The target is a DUF1330 domain-containing protein from an Acidimicrobiales bacterium.

Target sequence: MSTHVLVRYEIIDESAYQRYLELAGPTLAPHGGSLVAKGTETHHFEGGDSLSNFALLEFPNPDAAKAWYASDSYAEAKNARNGAGMMTLSIVES

Starting binder sequence: QLNPPKVFRYFERKAREASPSERRRVERQAEFFIDEMERNEEDWIAAAGGTREGRREFRRLLRRLKRLLRRLRRLQ

Predicted structure:
Amino acid sequence: MSTHVLVRYEIIDESAYQRYLELAGPTLAPHGGSLVAKGTETHHFEGGDSLSNFALLEFPNPDAAKAWYASDSYAEAKNARNGAGMMTLSIVES
Amino acid sequence: QLNPPKVFRYFERKAREASPSERRRVERQAEFFIDEMERNEEDWIAAAGGTREGRREFRRLLRRLKRLLRRLRRLQ
Repeated sequence: MSTHVLVRYEIIDESAYQRYLELAGPTLAPHGGSLVAKGTETHHFEGGDSLSNFALLEFPNPDAAKAWYASDSYAEAKNARNGAGMMTLSIVES
Repeated sequence: QLNPPKVFRYFERKAREASPSERRRVERQAEFFIDEMERNEEDWIAAAGGTREGRREFRRLLRRLKRLLRRLRRLQ
């Protein structure tokens, strides 16, 4: 069984957001995490999220995802993210 | 990092370019960003250097975004 983190986001400052990705990407593997999919809403049949982009992360279990989010290395990435865009992150069950 | 001029230009461009159906979405994004700024004001100001000038810039951006949001809600 695996745990997923659903990320929704919008980019305001592309260069600052790229810096966030450079810092955040390497933080996943030490916690068993990886990027499974990403994309952008291009058409809405019904409704639609206010943040049009998504990324789907996978972790071995919820505790691993929580440990990743709380880690010092991700905190550094999160500081770089401030003001670069809008983001939500949630653990989702499948 | 927070870059107040870039943030405001982003939202103003999105508001200007949005079709009528997309304006509601831009409104929700501005609301989200404003809410984040208000909830995390001290963290954002500290990340910007913690100076009096940075605090003034933060609050100026917040005021400008709130004015943009009010305009979006009334318009067009």

All structures and binding effects described here are computed predictions, not measurements.

## Mutant 1

Problem: Is Arg25→Lys + Ala47→Ser a predicted improvement over the starting binder, our first template?

Solution: Yes, an improvement, and it becomes the template. In binder helix 2, Lys25 keeps arginine's hydrogen bond to target Ser52 but gives up the salt bridge to Glu10 and the bond to Asp49's backbone. In helix 3, Ala47 only grazed target Asn82, whereas Ser47 hydrogen-bonds to it and rests against Asn79. The added hydroxyl suits these polar neighbours and may explain the gain, though neither change is tested alone.

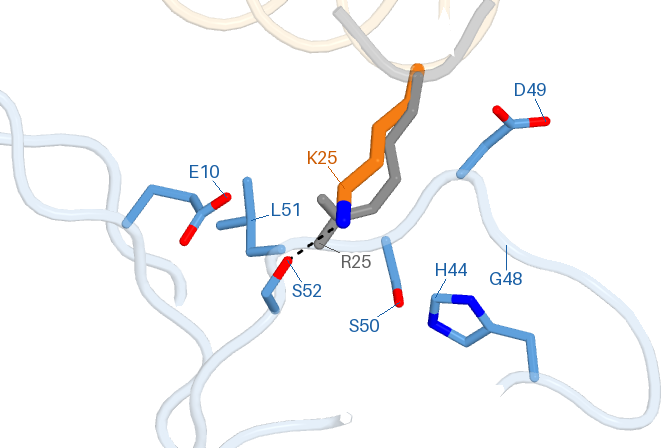
Arg25→Lys near target Glu10, Asp49 and Ser52, with the old side chain gray, the new one orange and target residues blue. Only one of the repeated predictions is pictured each time, with dashes for its possible hydrogen bonds; a bond that most other predictions lack is treated as absent in the text.

## Mutant 2

Problem: Is Gln1→Phe + Asn3→Arg likely to hurt the interaction with the target?

Solution: Yes, it likely hurts, so the template stays. Arg3 gains a salt bridge to target Asp13, but the binder's N-terminal loop loses its backbone hydrogen bonds, from residue 1 to target Ala80 and Asn82 and from Leu2 to Asn82. Phe1 only brushes the surface. The new charge pair apparently cannot make up for the loosened loop.

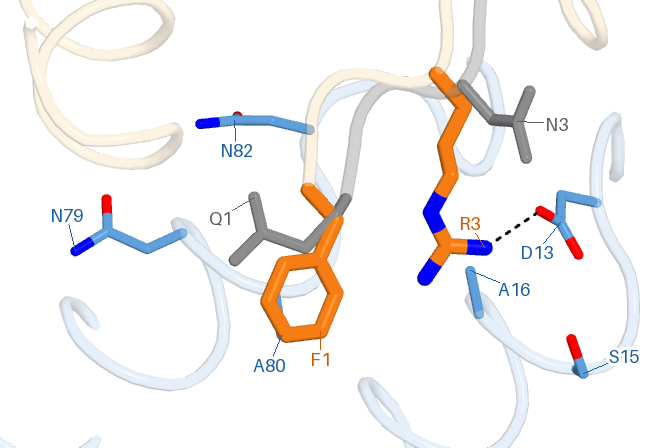
Gln1→Phe + Asn3→Arg near target Asp13, Ala80 and Asn82.

## Mutant 3

Problem: Does Tyr10→Met + Phe33→Ala reduce the binder's predicted affinity?

Solution: Yes, sharply, and the template is kept. Tyr10 in helix 1 and Phe33 in helix 2 both lie against target Ile12, and Phe33 also covers Gly83 and Met86. The mutant has no reliable modelled placement. Removing both rings plausibly empties the hydrophobic centre of the interface.

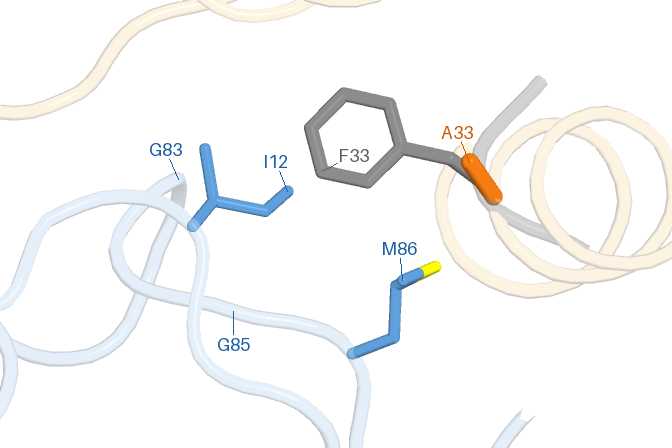
Phe33→Ala beside target Ile12, Gly83 and Met86.

## Mutant 4

Problem: Is Phe33→Asp + Trp44→Gly likely to be harmful to binding?

Solution: Yes, likely very harmful, and it is set aside. No dependable complex emerges, so the explanation rests on the old contacts. Aspartate would bring a charge to the greasy patch at target Ile12 and Met86. Glycine removes the helix 3 ring that covered target Asn82 and Gly83 and hydrogen-bonded to Asn82, and it may also weaken the helix.

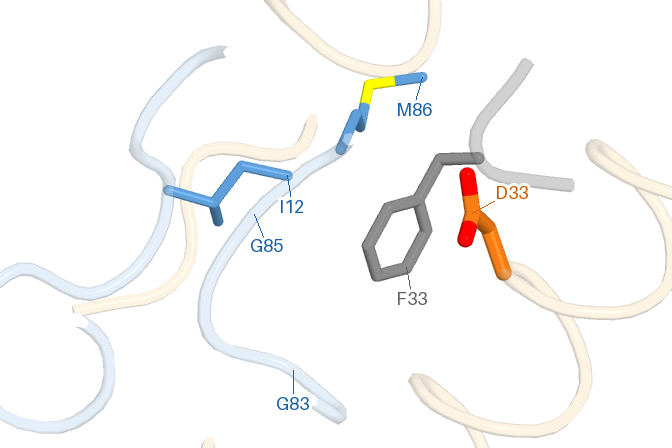
Phe33→Asp with target Ile12, Gly83 and Met86.

## Mutant 5

Problem: Could Gln1→Leu + Tyr10→Val boost the binder's affinity?

Solution: No, predicted binding falls steeply, and the template stands. Leu1 keeps the backbone bond to target Ala80 but loses the one to Asn82. Val10 still touches target Ile12, although it is smaller than tyrosine and, being branched near the backbone, less suited to a helix. The modest contact differences do not explain so large a drop.

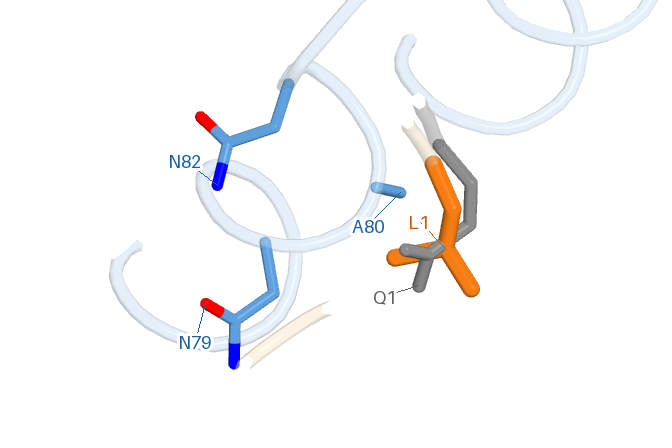
Gln1→Leu near target Asn79, Ala80 and Asn82.

## Mutant 6

Problem: Is Phe32→Tyr + Asp43→Leu expected to improve binding, or to be a liability?

Solution: Neither; it is about neutral in the prediction and is not adopted. In helix 2, Tyr32 keeps phenylalanine's contacts with target Met86 and Thr88 and adds a hydrogen bond to the backbone of Met87. In helix 3, Leu43 gives up a faint contact with target Asn82, and Ser47 no longer rests against Asn79. Small gains and losses may cancel.

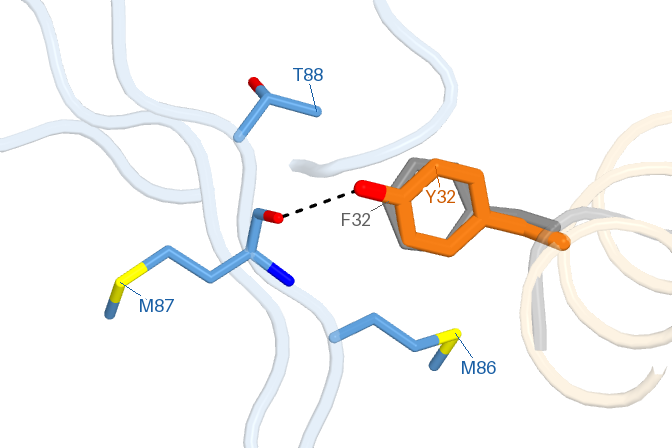
Phe32→Tyr against target Met86, Met87 and Thr88.

## Mutant 7

Problem: Is Val7→Gln + Phe33→Met a predicted improvement over the template?

Solution: No, it is a large step backward and is dropped. Val7 in helix 1 only skimmed target Ile12 and Gly83, while Phe33 sat firmly against both and against Met86. The mutant cannot be placed with confidence. Flexible methionine may be a poor substitute for a flat ring, though polar Gln7 could also disturb this patch.

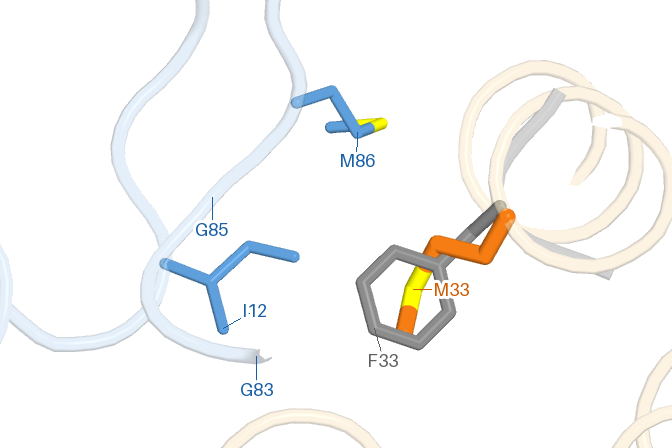
Phe33→Met beside target Ile12, Gly83 and Met86.

## Mutant 8

Problem: Would Arg28→His + Trp44→Lys be expected to hurt the interaction?

Solution: No, it probably stays about the same, and so does the template. Arg28 in helix 2 had no lasting contact, and His28 only brushes target Ser50. Lys44 loses tryptophan's cover of target Asn82 and Gly83 but makes a hydrogen bond to Asn82 involving backbone. Binder Leu2 and Ser47 settle against Asn82, perhaps compensating. Tryptophan thus appears replaceable here.

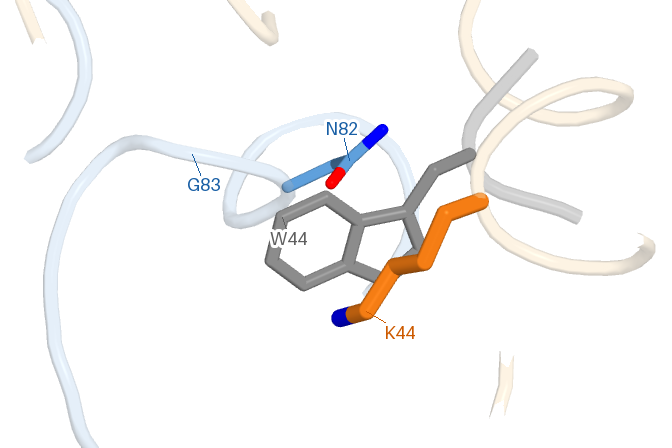
Trp44→Lys beside target Asn82 and Gly83.

## Mutant 9

Problem: Does Phe33→Arg + Asp43→His lower predicted affinity?

Solution: Yes, greatly, and the template remains. The modelling finds no convincing bound arrangement. Asp43 hardly reached target Asn82 and was replaced without net cost in mutant 6, so suspicion falls on Arg33, whose charge is ill suited to target Ile12 and Met86. Four different replacements for Phe33 have now fared badly, each alongside another change.

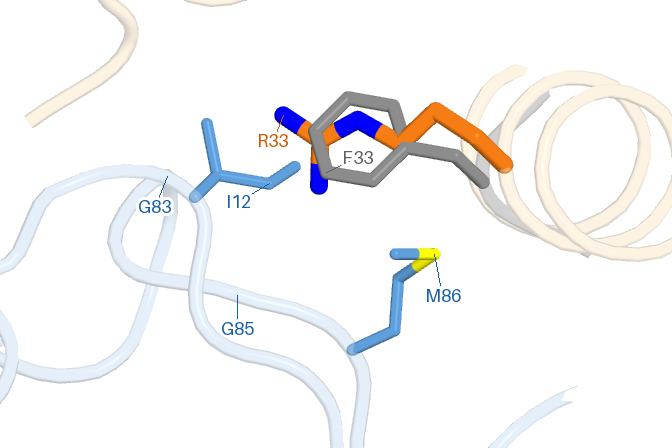
Phe33→Arg with target Ile12, Gly83 and Met86.

## Mutant 10

Problem: Is Lys25→His + Trp44→Tyr likely to harm binding?

Solution: Yes, likely by a wide margin, so it is not kept. The binder shifts on the target. His25 trades lysine's bond to target Ser52 for contacts with His44 and Gly48 and a bond to Asp49's backbone. The binder's Tyr44 finds no lasting partner, and its N-terminal loop slips toward target Gly83 and Gly85. This pair alone cannot show which change drives the move.

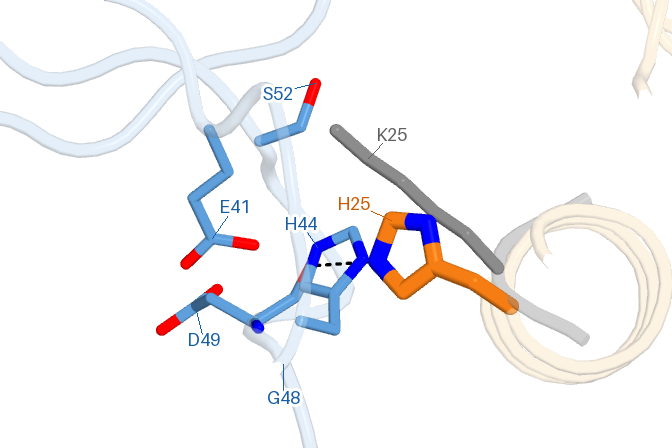
Lys25→His near target His44, Gly48, Asp49 and Ser52, with the old binder laid onto the new pose.

## Mutant 11

Problem: Could Leu2→Asp + Phe32→Tyr strengthen binding?

Solution: No, it likely weakens binding severely, and the template holds. Leu2 lay against target Gly83 and bonded through its backbone to Asn82. Asp2 does neither, and Gln1 loses its backbone bonds too. Tyr32 bonds to target Met87's backbone but leaves Thr88. Since Tyr32 was tolerated in mutant 6, the likelier cause is aspartate, which favors water over a snug fit against the target.

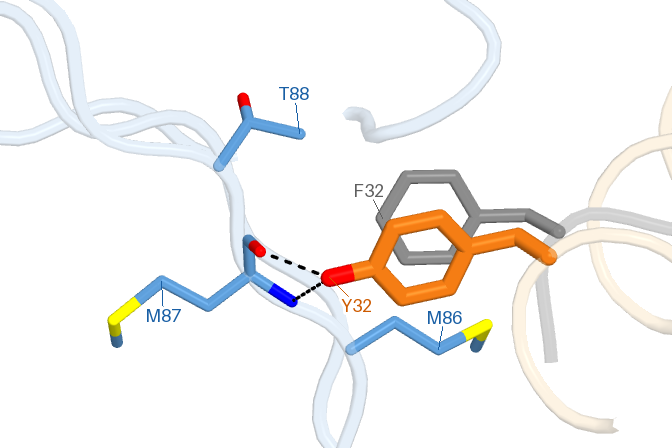
Phe32→Tyr near target Met86, Met87 and Thr88.

## Mutant 12

Problem: Does Arg28→Lys + Trp44→Tyr improve predicted binding, or is it a liability?

Solution: It improves predicted binding and becomes the new template. Lys28 rests against target Ser50, where arginine made no lasting contact. Tyr44 stays against target Asn82, though without tryptophan's hydrogen bond or its contact with Gly83. Binder Val7 now meets Ile12 and Gln29 meets Ser50, so the smaller side chains may let the helices seat more closely. Tyr44 also appeared in mutant 10, which suggests that His25, or that pairing, was the trouble there.

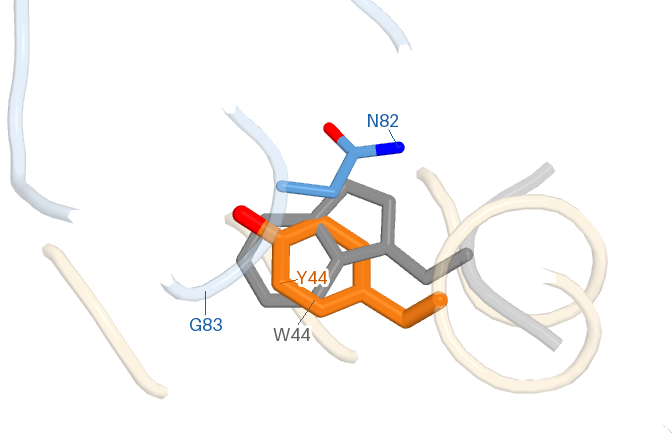
Trp44→Tyr beside target Asn82 and Gly83.

## Mutant 13

Problem: Is Lys6→Arg + Phe32→Trp a predicted improvement over the new template?

Solution: No, it is a step backward and is discarded. In helix 1, Arg6 keeps the salt bridge to target Asp13 but loses lysine's close packing there. Trp32 reaches target Met87 and leaves Leu51, while binder Phe33 loses Met86 and Gln29 loses its packing against Ser50. Although Tyr10 gains contact with Met86, the larger ring may be crowding its helix 2 neighbours out of place.

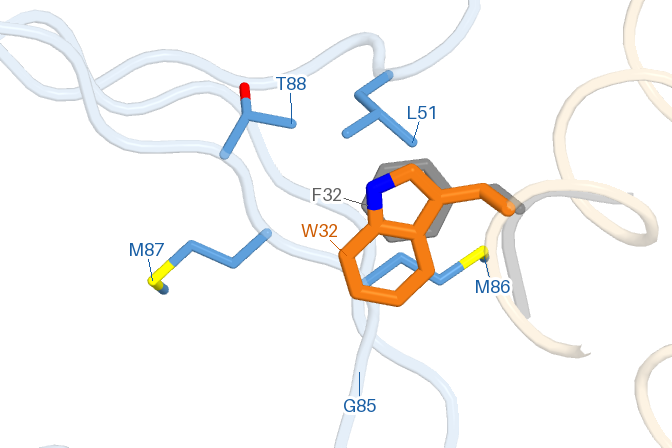
Phe32→Trp among target Leu51, Met86, Met87 and Thr88.

## Mutant 14

Problem: Is Lys28→Asn + Ala48→Leu likely to hurt the interaction?

Solution: Yes, it likely hurts badly, and the template is unchanged. No trustworthy placement is found. Asparagine may be too short to reach target Ser50 as Lys28 did, but earlier designs managed without that contact. Ala48 in helix 3 had no regular contact with the target, so the contacts leave the size of this loss unexplained.

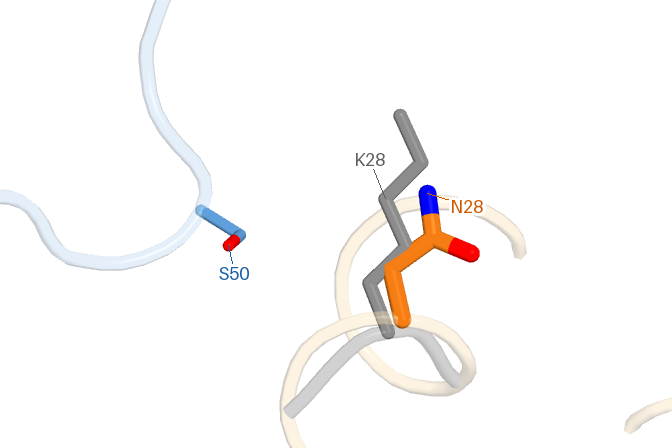
Lys28→Asn near target Ser50, with the mutant laid onto the template's pose.

## Mutant 15

Problem: Does Gln29→Gly + Tyr44→Gln reduce predicted affinity?

Solution: Yes, substantially, so neither change is kept. Gln29 in helix 2 hydrogen-bonded to the backbone of target Ser50 and lay against Ser50 and Met86, while Tyr44 covered Asn82. The mutant's position on the target is uncertain. Glycine removes a bridging side chain and may loosen the helix, making it the stronger suspect, since position 44 tolerated a non-aromatic residue in mutant 8.

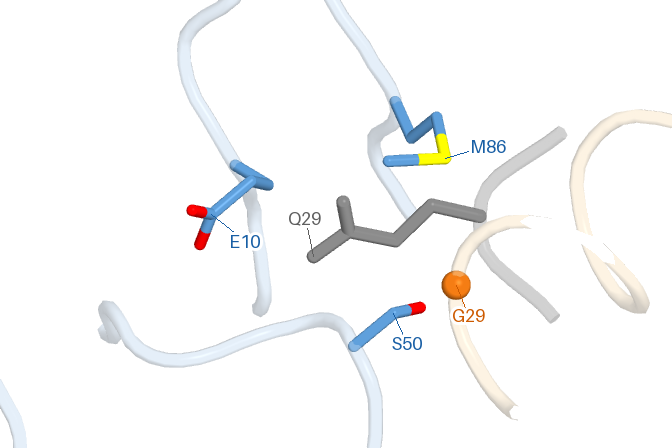
Gln29→Gly near target Glu10, Ser50 and Met86.

## Mutant 16

Problem: Is Gln1→His + Lys25→Arg likely to be harmful to binding?

Solution: Yes, likely very harmful, and the template stays. Gln1 held target Ala80 and Asn82 through its backbone, and Lys25 touched Ser50 and bonded to Ser52. The mutant yields no credible complex. Arg25 made several polar contacts in the starting binder, so it is not inherently incompatible. His1 or the altered surroundings may be responsible.

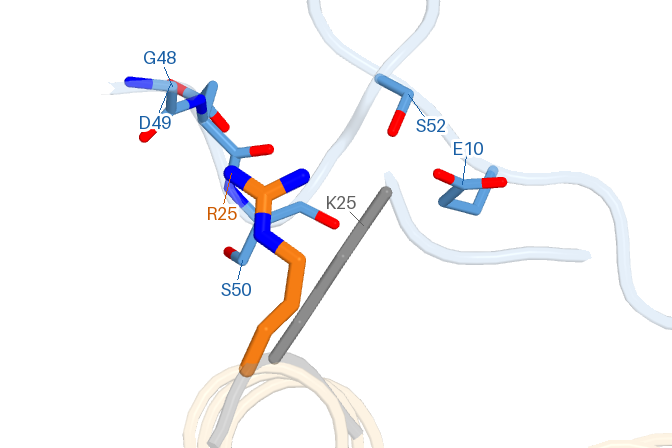
Lys25→Arg near target Glu10, Asp49, Ser50 and Ser52, with the mutant laid onto the template's pose.

## Mutant 17

Problem: Could Gln1→Ser + Leu2→Met raise the binder's affinity?

Solution: No, predicted binding stays roughly level, and the template is retained. The loop loses its backbone bonds to target Ala80 and Asn82, and Ser1 touches them only lightly. Met2, however, lies against target Gly83. Those bonds thus seem dispensable in this setting, perhaps because a hydrophobic residue at position 2 still holds the loop down.

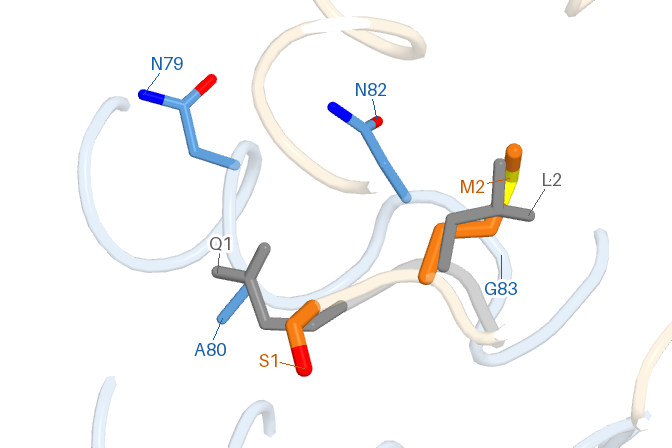
Gln1→Ser + Leu2→Met near target Ala80, Asn82 and Gly83.

## Mutant 18

Problem: Should Gln29→Glu + Tyr44→Phe improve binding, or be a liability?

Solution: It is a major predicted liability and is rejected. Phe44 still rests against target Asn82. Glu29, however, lacks the amide that can donate a hydrogen bond to the backbone of target Ser50, and it puts a negative charge near Glu10. Repulsion may unsettle helix 2, since binder Lys25 loses its bond to Ser52, Lys28 leaves Ser50 and Phe32 leaves Leu51.

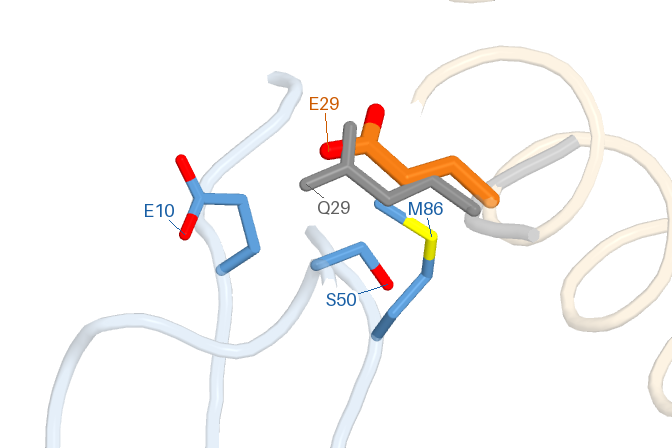
Gln29→Glu near target Glu10, Ser50 and Met86.

## Mutant 19

Problem: Is Phe32→Tyr + Asp43→Glu a predicted improvement over the template?

Solution: No, it is a step backward and is not carried forward. Tyr32 again bonds to target Met87's backbone, but loses contact with Leu51. Glu43 only grazes target Asn82, as aspartate did, while binder Ser47 loses its hydrogen bond to Asn82. These losses may outweigh the new bond, and none of the three Tyr32 mutants beats its template.

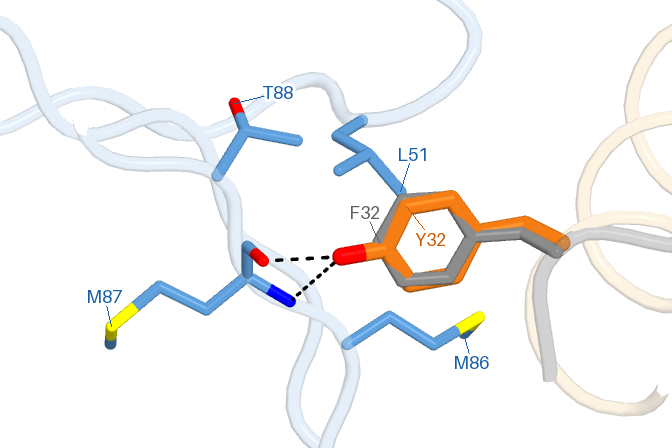
Phe32→Tyr among target Leu51, Met86, Met87 and Thr88.

## What the predictions favor

The best design is mutant 12, which carries Arg25→Lys + Arg28→Lys + Trp44→Tyr + Ala47→Ser. It has a confidently modelled interface and is predicted to bind far better than the starting binder.

Final sequence: QLNPPKVFRYFERKAREASPSERRKVEKQAEFFIDEMERNEEDYIASAGGTREGRREFRRLLRRLKRLLRRLRRLQ

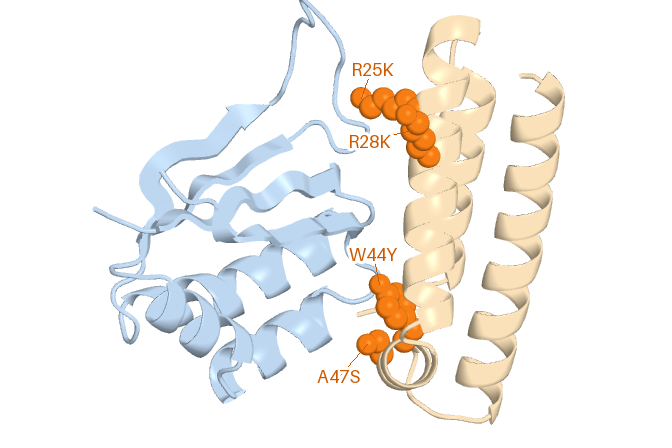
The whole final complex, with the target pale blue, the binder pale orange and the side chains that differ from the start as orange spheres.

Because the changes came in pairs, preferences at single positions are inferences. The predictions favor a hydrophobic centre: binder Phe33 against target Ile12, Gly83 and Met86, supported by Val7, Tyr10 and the unvaried Phe11, with Phe32 spanning Leu51, Met86 and Thr88.

Around it, they favor polar side chains that fit closely. Binder Lys6 pairs with target Asp13, Lys25 and Lys28 line the loop at Ser50 to Ser52, and neutral Gln29 bonds to Ser50's backbone. Ser47 offers a small hydroxyl to target Asn79 and Asn82, with Tyr44 alongside, though position 44 allows some variety. The N-terminal loop does well with glutamine or serine followed by leucine or methionine.

The predictions argue against replacing Phe33, enlarging Phe32, putting glycine at binder position 29, or placing an acidic residue at position 2 or 29. An added salt bridge or hydrogen bond is not enough when neighbouring contacts are lost to gain it.